Scientist: The target is Methyltransferase type 11, from Actinomycetota.

Target sequence: MARVIRPGGVAVVIDNDATTSTFGEWFAQSHPGYDALAVERFWRRAGFTRERLLTSWQARDRAEFQALVRIEFEPAAADRILAEHAGSTVDYAVNVWWRRY

Starting binder: MFFFFTLVLDIDDDDDDNIIIVDAKNNKKRPPDNEEDREAYVRKIKQLLKSVLERYYKSDVSITLISADENGNKYKFKVKIDKQ

This is the structural model for those sequences.
């Protein structure tokens, strides 16, 4: 959440969108308790508006990609992901929550 | 409430020298444990910020890391928006 909100500025919160991308499928499988509706209710109650952004995460090489997958996922999930997904790029969707203040 | 990936930005419309604070504590299963992995994680954050901010401002943005906290959870970035 925002640590400091300054008058006349824009607050932006970015979270994963588990519904539309390859990264989202990995996220959903690794986080079966993630409640997207509860997250949406929370940010809307705080006055935020959502924009979805489909982008990609492009590591410099395979070694960098593997390192980041192992940071973000449990070891068993990371092993499965890396065995099944080649290269150093993955499509990746986020929710961009924004509010002026 | 459950959040896994939260970036908190305090964007000032005042010009090219905006400061953004990113809180990534809920985005990791484990902290990066060496300098190379920390640098890779910062590059991923920069990539995401650039994608979001360029879409919002419809301009090129430059993002420079100013500092990170001891735990690698909070990152302070300088953001320059090319309004030309």
């Amino acid at each position: 959440m925002a640590r400091v909100i300054r008058p006349g500025g824009v607050a932006v919160v970015i979270d994963n969108d588990a519904t539309t991308s390859t990264f989202g499928e990995w996220f959903a499988q690794s986080h079966p308790g993630y409640d997207a509706l509860a997250v949406e209710r929370f940010w809307r109650r705080a006055g935020f508006t959502r924009e979805r952004l489909l982008t990609s995460w492009q590591a410099r090489d395979r070694a960098e990609f593997q390192a980041l997958v192992r940071i973000e996922f449990e070891p068993a999930a990371a092993d499965r992901i890396l065995a099944e997904h080649a290269g150093s790029t993955v499509d990746y969707a986020v929710n961009v929550w924004w509010r002026r203040y | 409430m459950f959040f896994f990936f939260t970036l908190v930005l305090d964007i000032d419309d005042d010009d090219d020298d905006n400061i953004i604070i990113v809180d990534a504590k809920n985005n990791k299963k484990r902290p990066p444990d060496n300098e190379e992995d920390r640098e890779a994680y910062v590059r991923k954050i920069k990539q995401l910020l650039k994608s979001v901010l360029e879409r919002y401002y419809k301009s090129d943005v430059s993002i420079t890391l100013i500092s990170a906290d001891e735990n690698g959870n909070k990152y302070k970035f300088k953001v320059k928006i090319d309004k030309q």

All structures and binding outcomes here are computed predictions, not measurements.

Is it correct to say that the P32R/Y41E variant outperforms the starting design?

Colleague: No, it is predicted to underperform. Y41, on the binder's helix, packs against the target's L68 and I71. Glutamate gives up that packing and brings a negative charge near the target's E72, which probably hurts. Binder loop position 32 only grazes I71 as either proline or arginine, though its share of the loss can't be separated. The start remains the running best.

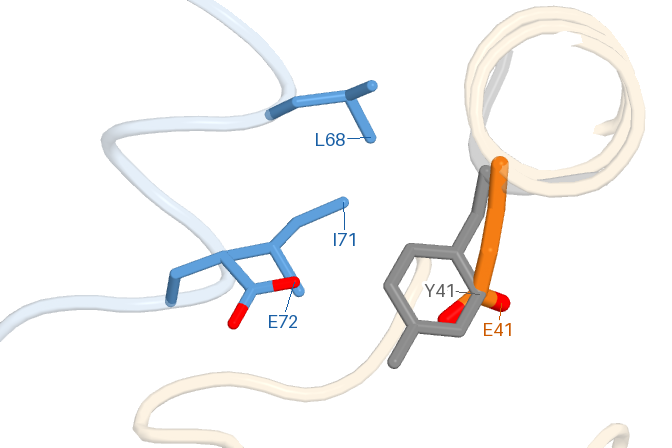
Y41E beside target L68, I71 and E72, with the old side chain gray, the new one orange and the target's residues blue. Each close-up shows one of several predicted models, with close polar atoms joined by dashes; the text counts only contacts that most of the models share.

Scientist: Describe the change in predicted affinity resulting from F5A/K29E/Y56W.

Colleague: Predicted affinity falls sharply, and the edits are dropped. In the running best, F5 rests on target I14, K29 hydrogen-bonds to target H31 and the I71 backbone while lying against E72 and F73, and Y56 hydrogen-bonds to target R100. The variant can't be placed reliably, so its contacts are unknown. Reversing a charge beside E72 and removing the tyrosine hydroxyl are both plausible causes.

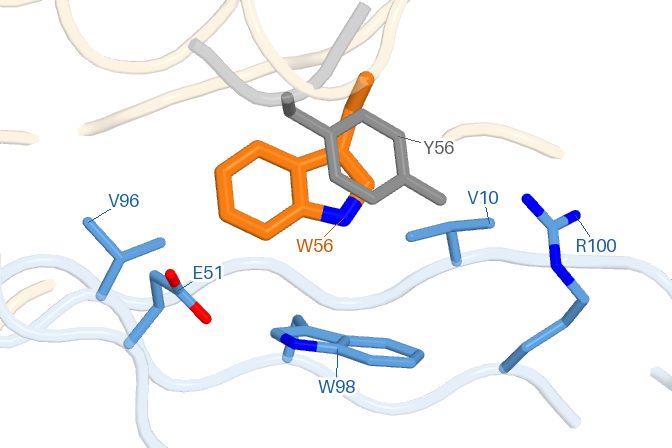
Y56W with target V10, E51, V96, W98 and R100.

Scientist: Does binding survive T6L/K44M intact?

Colleague: Yes, predicted binding is about the same, so the running best stays. On the binder's first strand, leucine at 6 packs on target V13, which threonine only brushes. In the helix, methionine at 44 keeps lysine's packing on target W57 and L68 but loses its salt bridge to E72. Either that bridge is worth little, or extra packing makes up for it, including binder L48 on target Y92 and binder V52 on target L53.

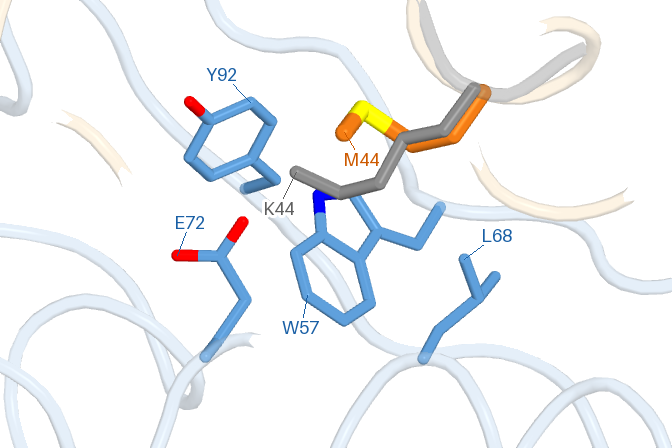
K44M with target W57, L68, E72 and Y92.

Scientist: Gain, loss or no change from V8S/A40M?

Colleague: A predicted loss, so neither is kept. Methionine at helix position 40 adds target A67 to alanine's contacts with E64 and L68. However, binder Y41 leaves L68, and binder S51 loses its hydrogen bond to target T55, so the bulk may nudge the helix out of place. Serine at 8 also loses valine's faint contact with target R3 and V12, and it is less suited to a strand.

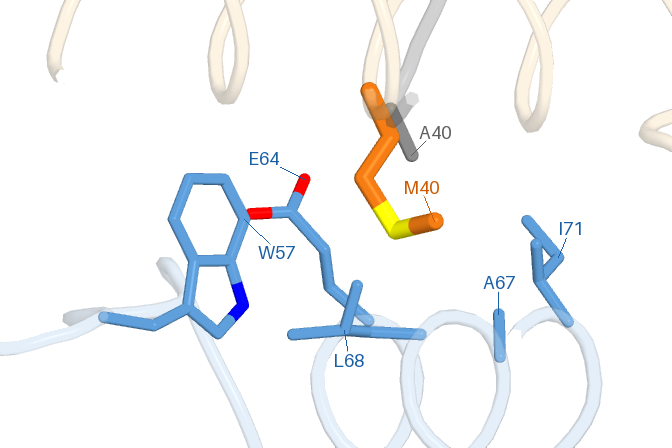
A40M with target W57, E64, A67, L68 and I71.

Scientist: Is it correct to say that F5S/R30H outperforms the running best?

Colleague: No, predicted performance is on par, and we keep the start. Binder loop residue 30 hydrogen-bonds to target I71 backbone to backbone, which histidine does just as arginine does, while adding contact with target P75. Serine at 5 retains only a trace of phenylalanine's packing on target I14, so that ring seems dispensable, at least alongside H30.

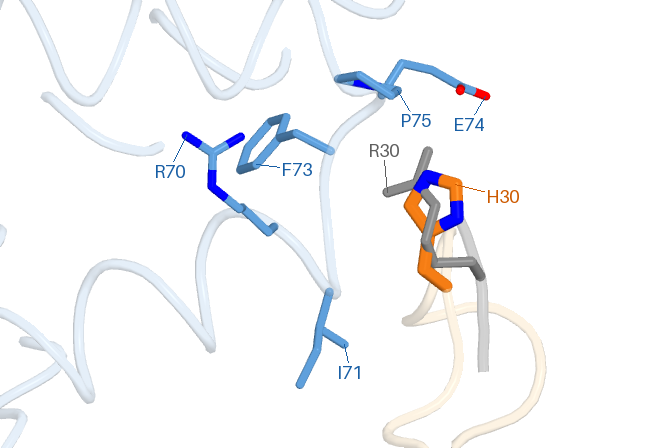
R30H with target R70, I71, F73, E74 and P75.

Scientist: What happens to predicted affinity with D12E/D23E?

Colleague: It rises, and this variant becomes the running best. The contacts don't really explain why. The longer E12 just reaches target R6, while position 23, on the binder's second strand, has no lasting target contact before or after. Binder K28 gains a hydrogen bond to the target's I71 backbone as K29 lets go of I71, E72 and F73. Glutamate generally suits strands better than aspartate, so the benefit might lie in the binder's own fold.

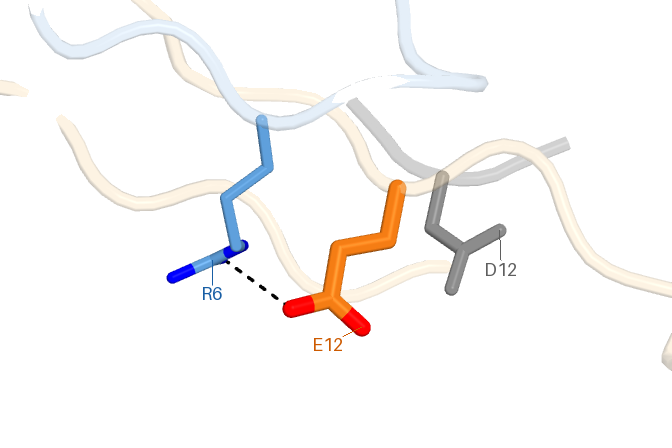
D12E with target R6.

Scientist: Does binding come through F5Y/L7Y/R43K intact?

Colleague: No, it is predicted to weaken, and we leave these behind. Binder L7 packs on target I14 and pairs with its backbone. Y7 pairs with target V12 instead, and residue 5 moves from target N16 to V13, suggesting that the strand slips along its partner. Lysine at 43 keeps the salt bridge to target E64 but loses arginine's packing on R60. Binder F3 also leaves target W43, so the trouble could lie in several places.

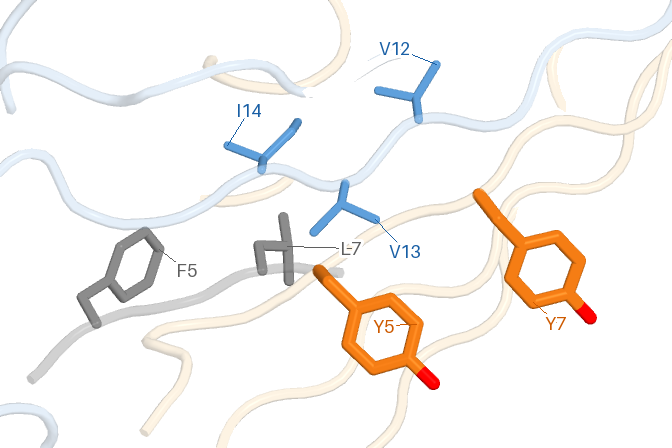
F5Y and L7Y with target V12, V13 and I14, the old binder laid onto the new pose.

Scientist: Gain, loss or no change from F2P/F3P?

Colleague: A predicted gain, giving a new running best. Both sit in the binder's N-terminal loop. F2 has no stable target contact in the previous design, whereas P2 lies against target F42 and W43. P3 keeps phenylalanine's packing on target V39, F42 and W43. Proline rings stack well on aromatic side chains and stiffen a backbone, which may explain the gain even though binder K28 loses hold of target I71.

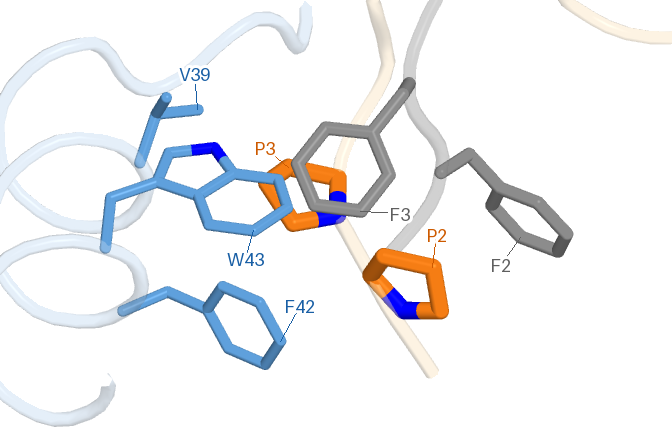
F2P and F3P with target V39, F42 and W43.

Scientist: Would it be correct to say that F5N/L48F beats the running best?

Colleague: No, it is predicted to do far worse and is discarded. L48, on the binder's helix, fits against target I14 and V94. Phenylalanine contacts Y92 instead, and binder S51 loses its hydrogen bond to target T55. Residue 5 makes only glancing contacts either way, shifting from target V13, I14 and D15 to N16, F27 and E72. I suspect the ring is too bulky for leucine's place, but the asparagine may contribute.

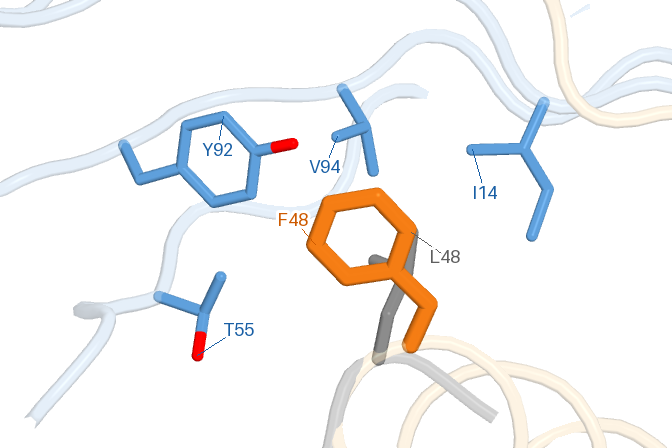
L48F with target I14, T55, Y92 and V94.

Scientist: Describe how predicted affinity responds to T6E/D10I/K44N.

Colleague: It rises, and all three enter the running best. D10 hardly meets target V10, whereas I10 packs on target A11, and binder I11 now packs on V10. A branched hydrophobic residue plausibly suits this strand pairing better. E6 keeps the backbone bond to target I14, but loses threonine's hydrogen bond to N16 and sits near the like-charged E72. N44 still packs on target W57 and L68, without lysine's bridge to E72. Binder K28 and L48 also gain packing on target I71 and Y92, respectively. No single edit can take the credit.

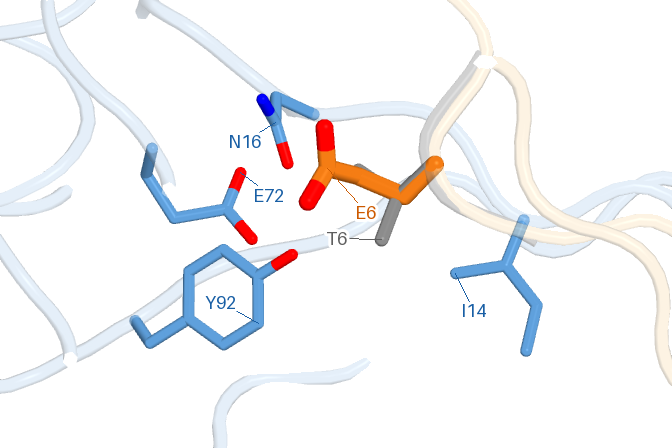
T6E with target I14, N16, E72 and Y92.

Scientist: Does binding survive A40G/R43L?

Colleague: Not intact. It weakens in the prediction, so the running best stands. Leucine at 43 still lies against target R60, but can't form arginine's salt bridge to E64. Glycine at 40 reduces alanine's packing on E64 to a light touch, and tends to loosen helices. Both changes probably weaken this end of the binder's helix. Farther away, binder L7, I11 and L48 lose some packing too.

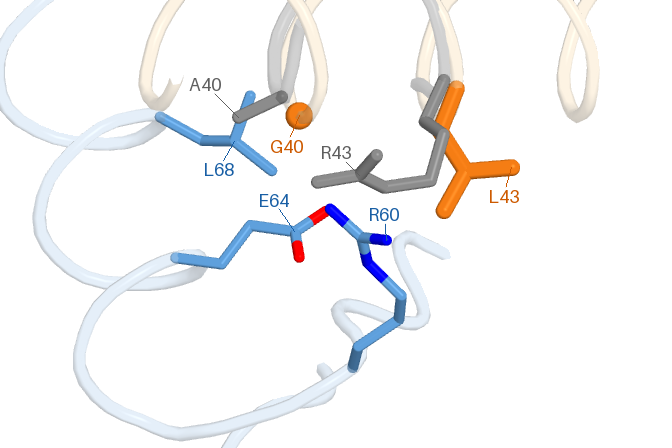
A40G and R43L with target R60, E64 and L68.

Scientist: Gain, loss or no change from I11V/S51P?

Colleague: No predicted change, and neither is adopted. Binder I11 packs on target V10 and bonds to its backbone, while valine merely skims target G9. Proline at 51 trades serine's hydrogen bond to target T55 for packing on L53. Proline often disrupts a helix, so the tolerance is surprising, but it suggests that neither original contact is essential.

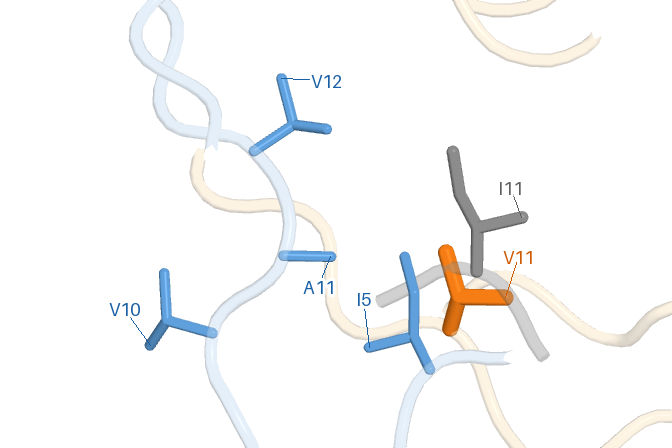
I11V with target I5, V10, A11 and V12.

Scientist: Is it correct that A40S/R43D outperforms the running best?

Colleague: No, it is predicted to underperform by a wide margin and is set aside. Serine at 40 keeps the packing on target E64 and adds a hydrogen bond to it. Aspartate at 43, though, loses arginine's contacts with both R60 and E64. Being short and negative, it is a poor partner for that glutamate, making it the likelier culprit. Binder P2 also leaves target F42, and binder E6 loses its backbone bond to target I14.

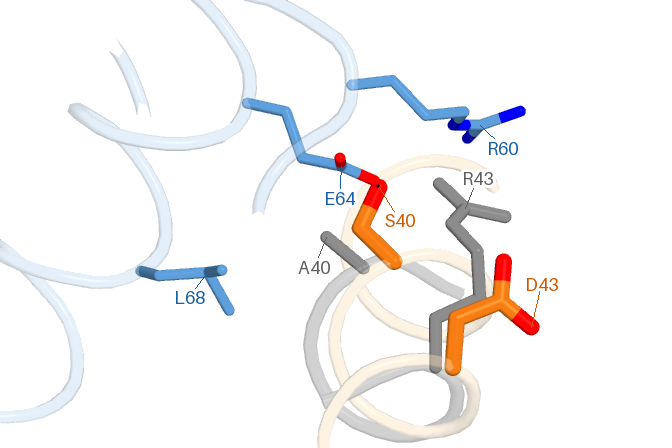
A40S and R43D with target R60, E64 and L68.

Scientist: Describe the change in predicted affinity from Y41N/R55I.

Colleague: Predicted affinity falls, so both are dropped. Binder R55 lies along target E51 and L53 and forms a salt bridge with E51. Isoleucine keeps only the L53 contact. Asparagine at 41 still meets target I71, though with less surface than tyrosine offers. Binder K29 takes over K28's bridge to target E72, and binder L48 leaves target V94. Losing the E51 pairing is a plausible cause, but it isn't isolated.

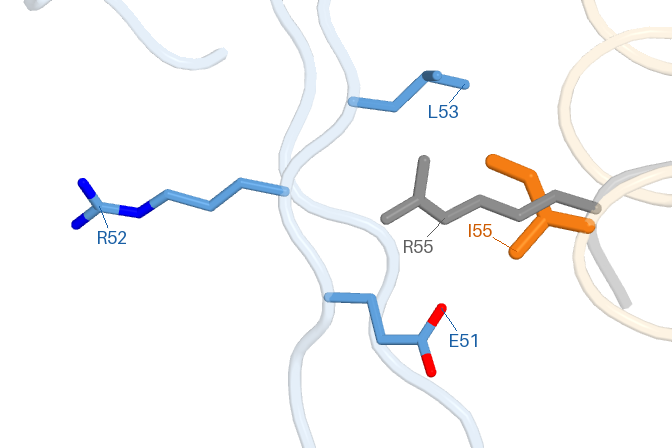
R55I with target E51, R52 and L53.

Scientist: Does binding survive D13P/P32I intact?

Colleague: Yes, it is predicted to stay about level, leaving the running best unchanged. Both are binder loop positions. Residue 13 only skirts the target near G8 as either aspartate or proline, and isoleucine at 32 packs on target I71 as proline does. Binder E12 and E23 gain salt bridges to target R3, while binder F4 and L48 lose packing on target F27 and Y92, so the changes may cancel.

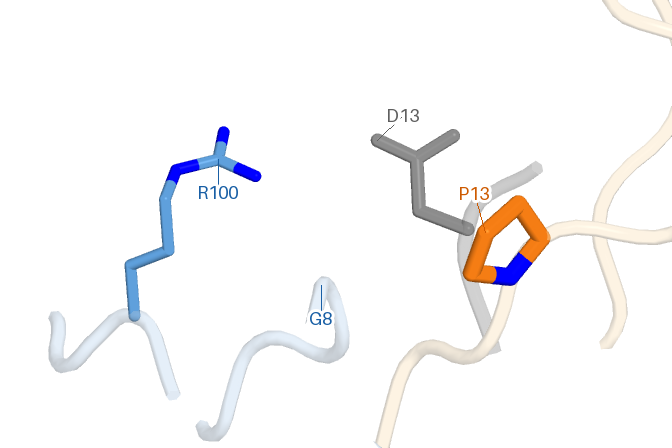
D13P with target G8 and R100.

Scientist: Gain, loss or no change from M1L/E12D?

Colleague: No change in predicted binding, so we keep the running best. The binder's first residue grazes target F42 either way. Returning to aspartate at 12 removes faint contacts with target I5 and R6, and binder R55 loses packing on target E51 and L53. This suggests that E12's reach toward R6 matters little here, despite its presence in an earlier gain.

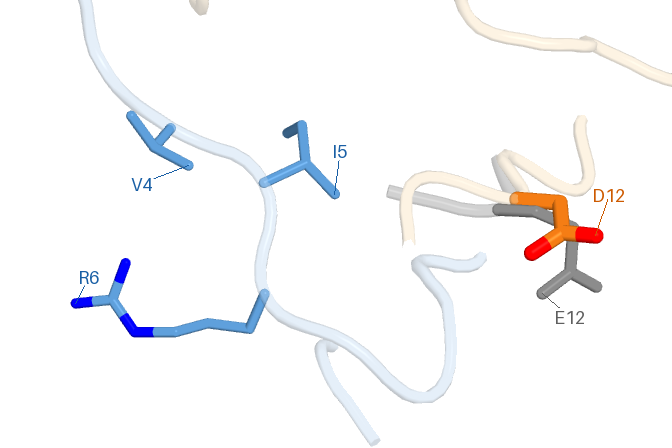
E12D with target V4, I5 and R6.

Scientist: Is it correct to say that F5Y/Y41W/Q47N outperforms the running best?

Colleague: No, it is predicted to fall far short and isn't kept. Binder Q47 packs on target Q58 and hydrogen-bonds to its backbone, whereas the shorter asparagine scarcely reaches it. W41 packs on target I71 as tyrosine does, and Y5 firms up a faint contact with target V13. Meanwhile, binder K28 leaves target I71 and E72, and binder L48 leaves target I14. Lost reach at 47 and added bulk at 41 could both unsettle the helix.

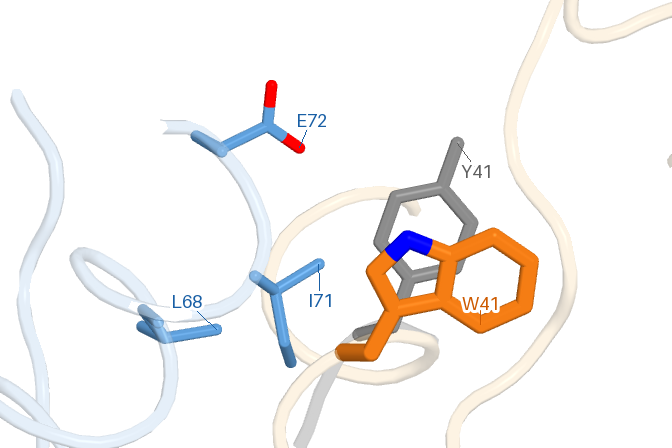
Y41W with target L68, I71 and E72.

Scientist: Which design is best overall?

Colleague: The one carrying F2P/F3P/T6E/D10I/D12E/D23E/K44N. It is predicted to bind far better than the start, with a confidently modelled interface.

Final binder: MPPFFELVLIIEDDDDDNIIIVEAKNNKKRPPDNEEDREAYVRNIKQLLKSVLERYYKSDVSITLISADENGNKYKFKVKIDKQ

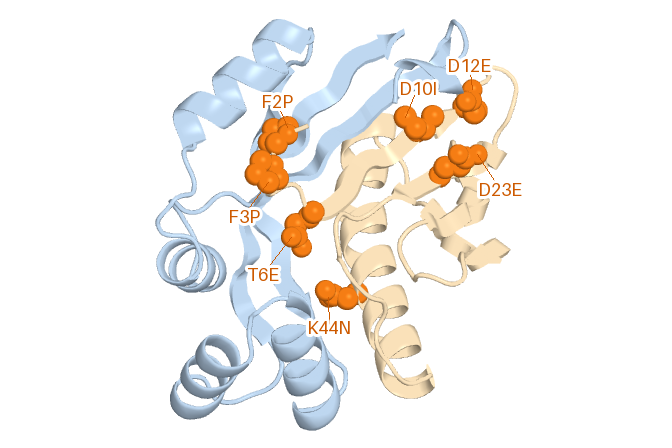
The whole final complex, with the target pale blue, the binder pale orange and side chains that differ from the start as orange spheres.

Scientist: So what does this target want from a binder?

Colleague: The predictions favor a strand pairing with the backbone of target V10, V12 and I14, with aliphatic side chains at binder positions 7 to 11. Just before it, they favor prolines at 2 and 3, by target F42 and W43.

Along the binder's helix, they favor alanine at 40, tyrosine at 41 against target I71, and leucine at 48 among target I14, Y92 and V94. Position 44 packs on target W57 and L68 and needs no charge. Long polar side chains surround these: binder R43 and R55 pair with target E64 and E51, Q47 reaches the target's Q58 backbone, and Y56 hydrogen-bonds to target R100.

The predictions disfavor larger residues at 7, 40 and 48, acidic ones at 41 and 43, and shorter ones at 47 and 55. Every variant combines edits, so these preferences for individual positions remain inferences.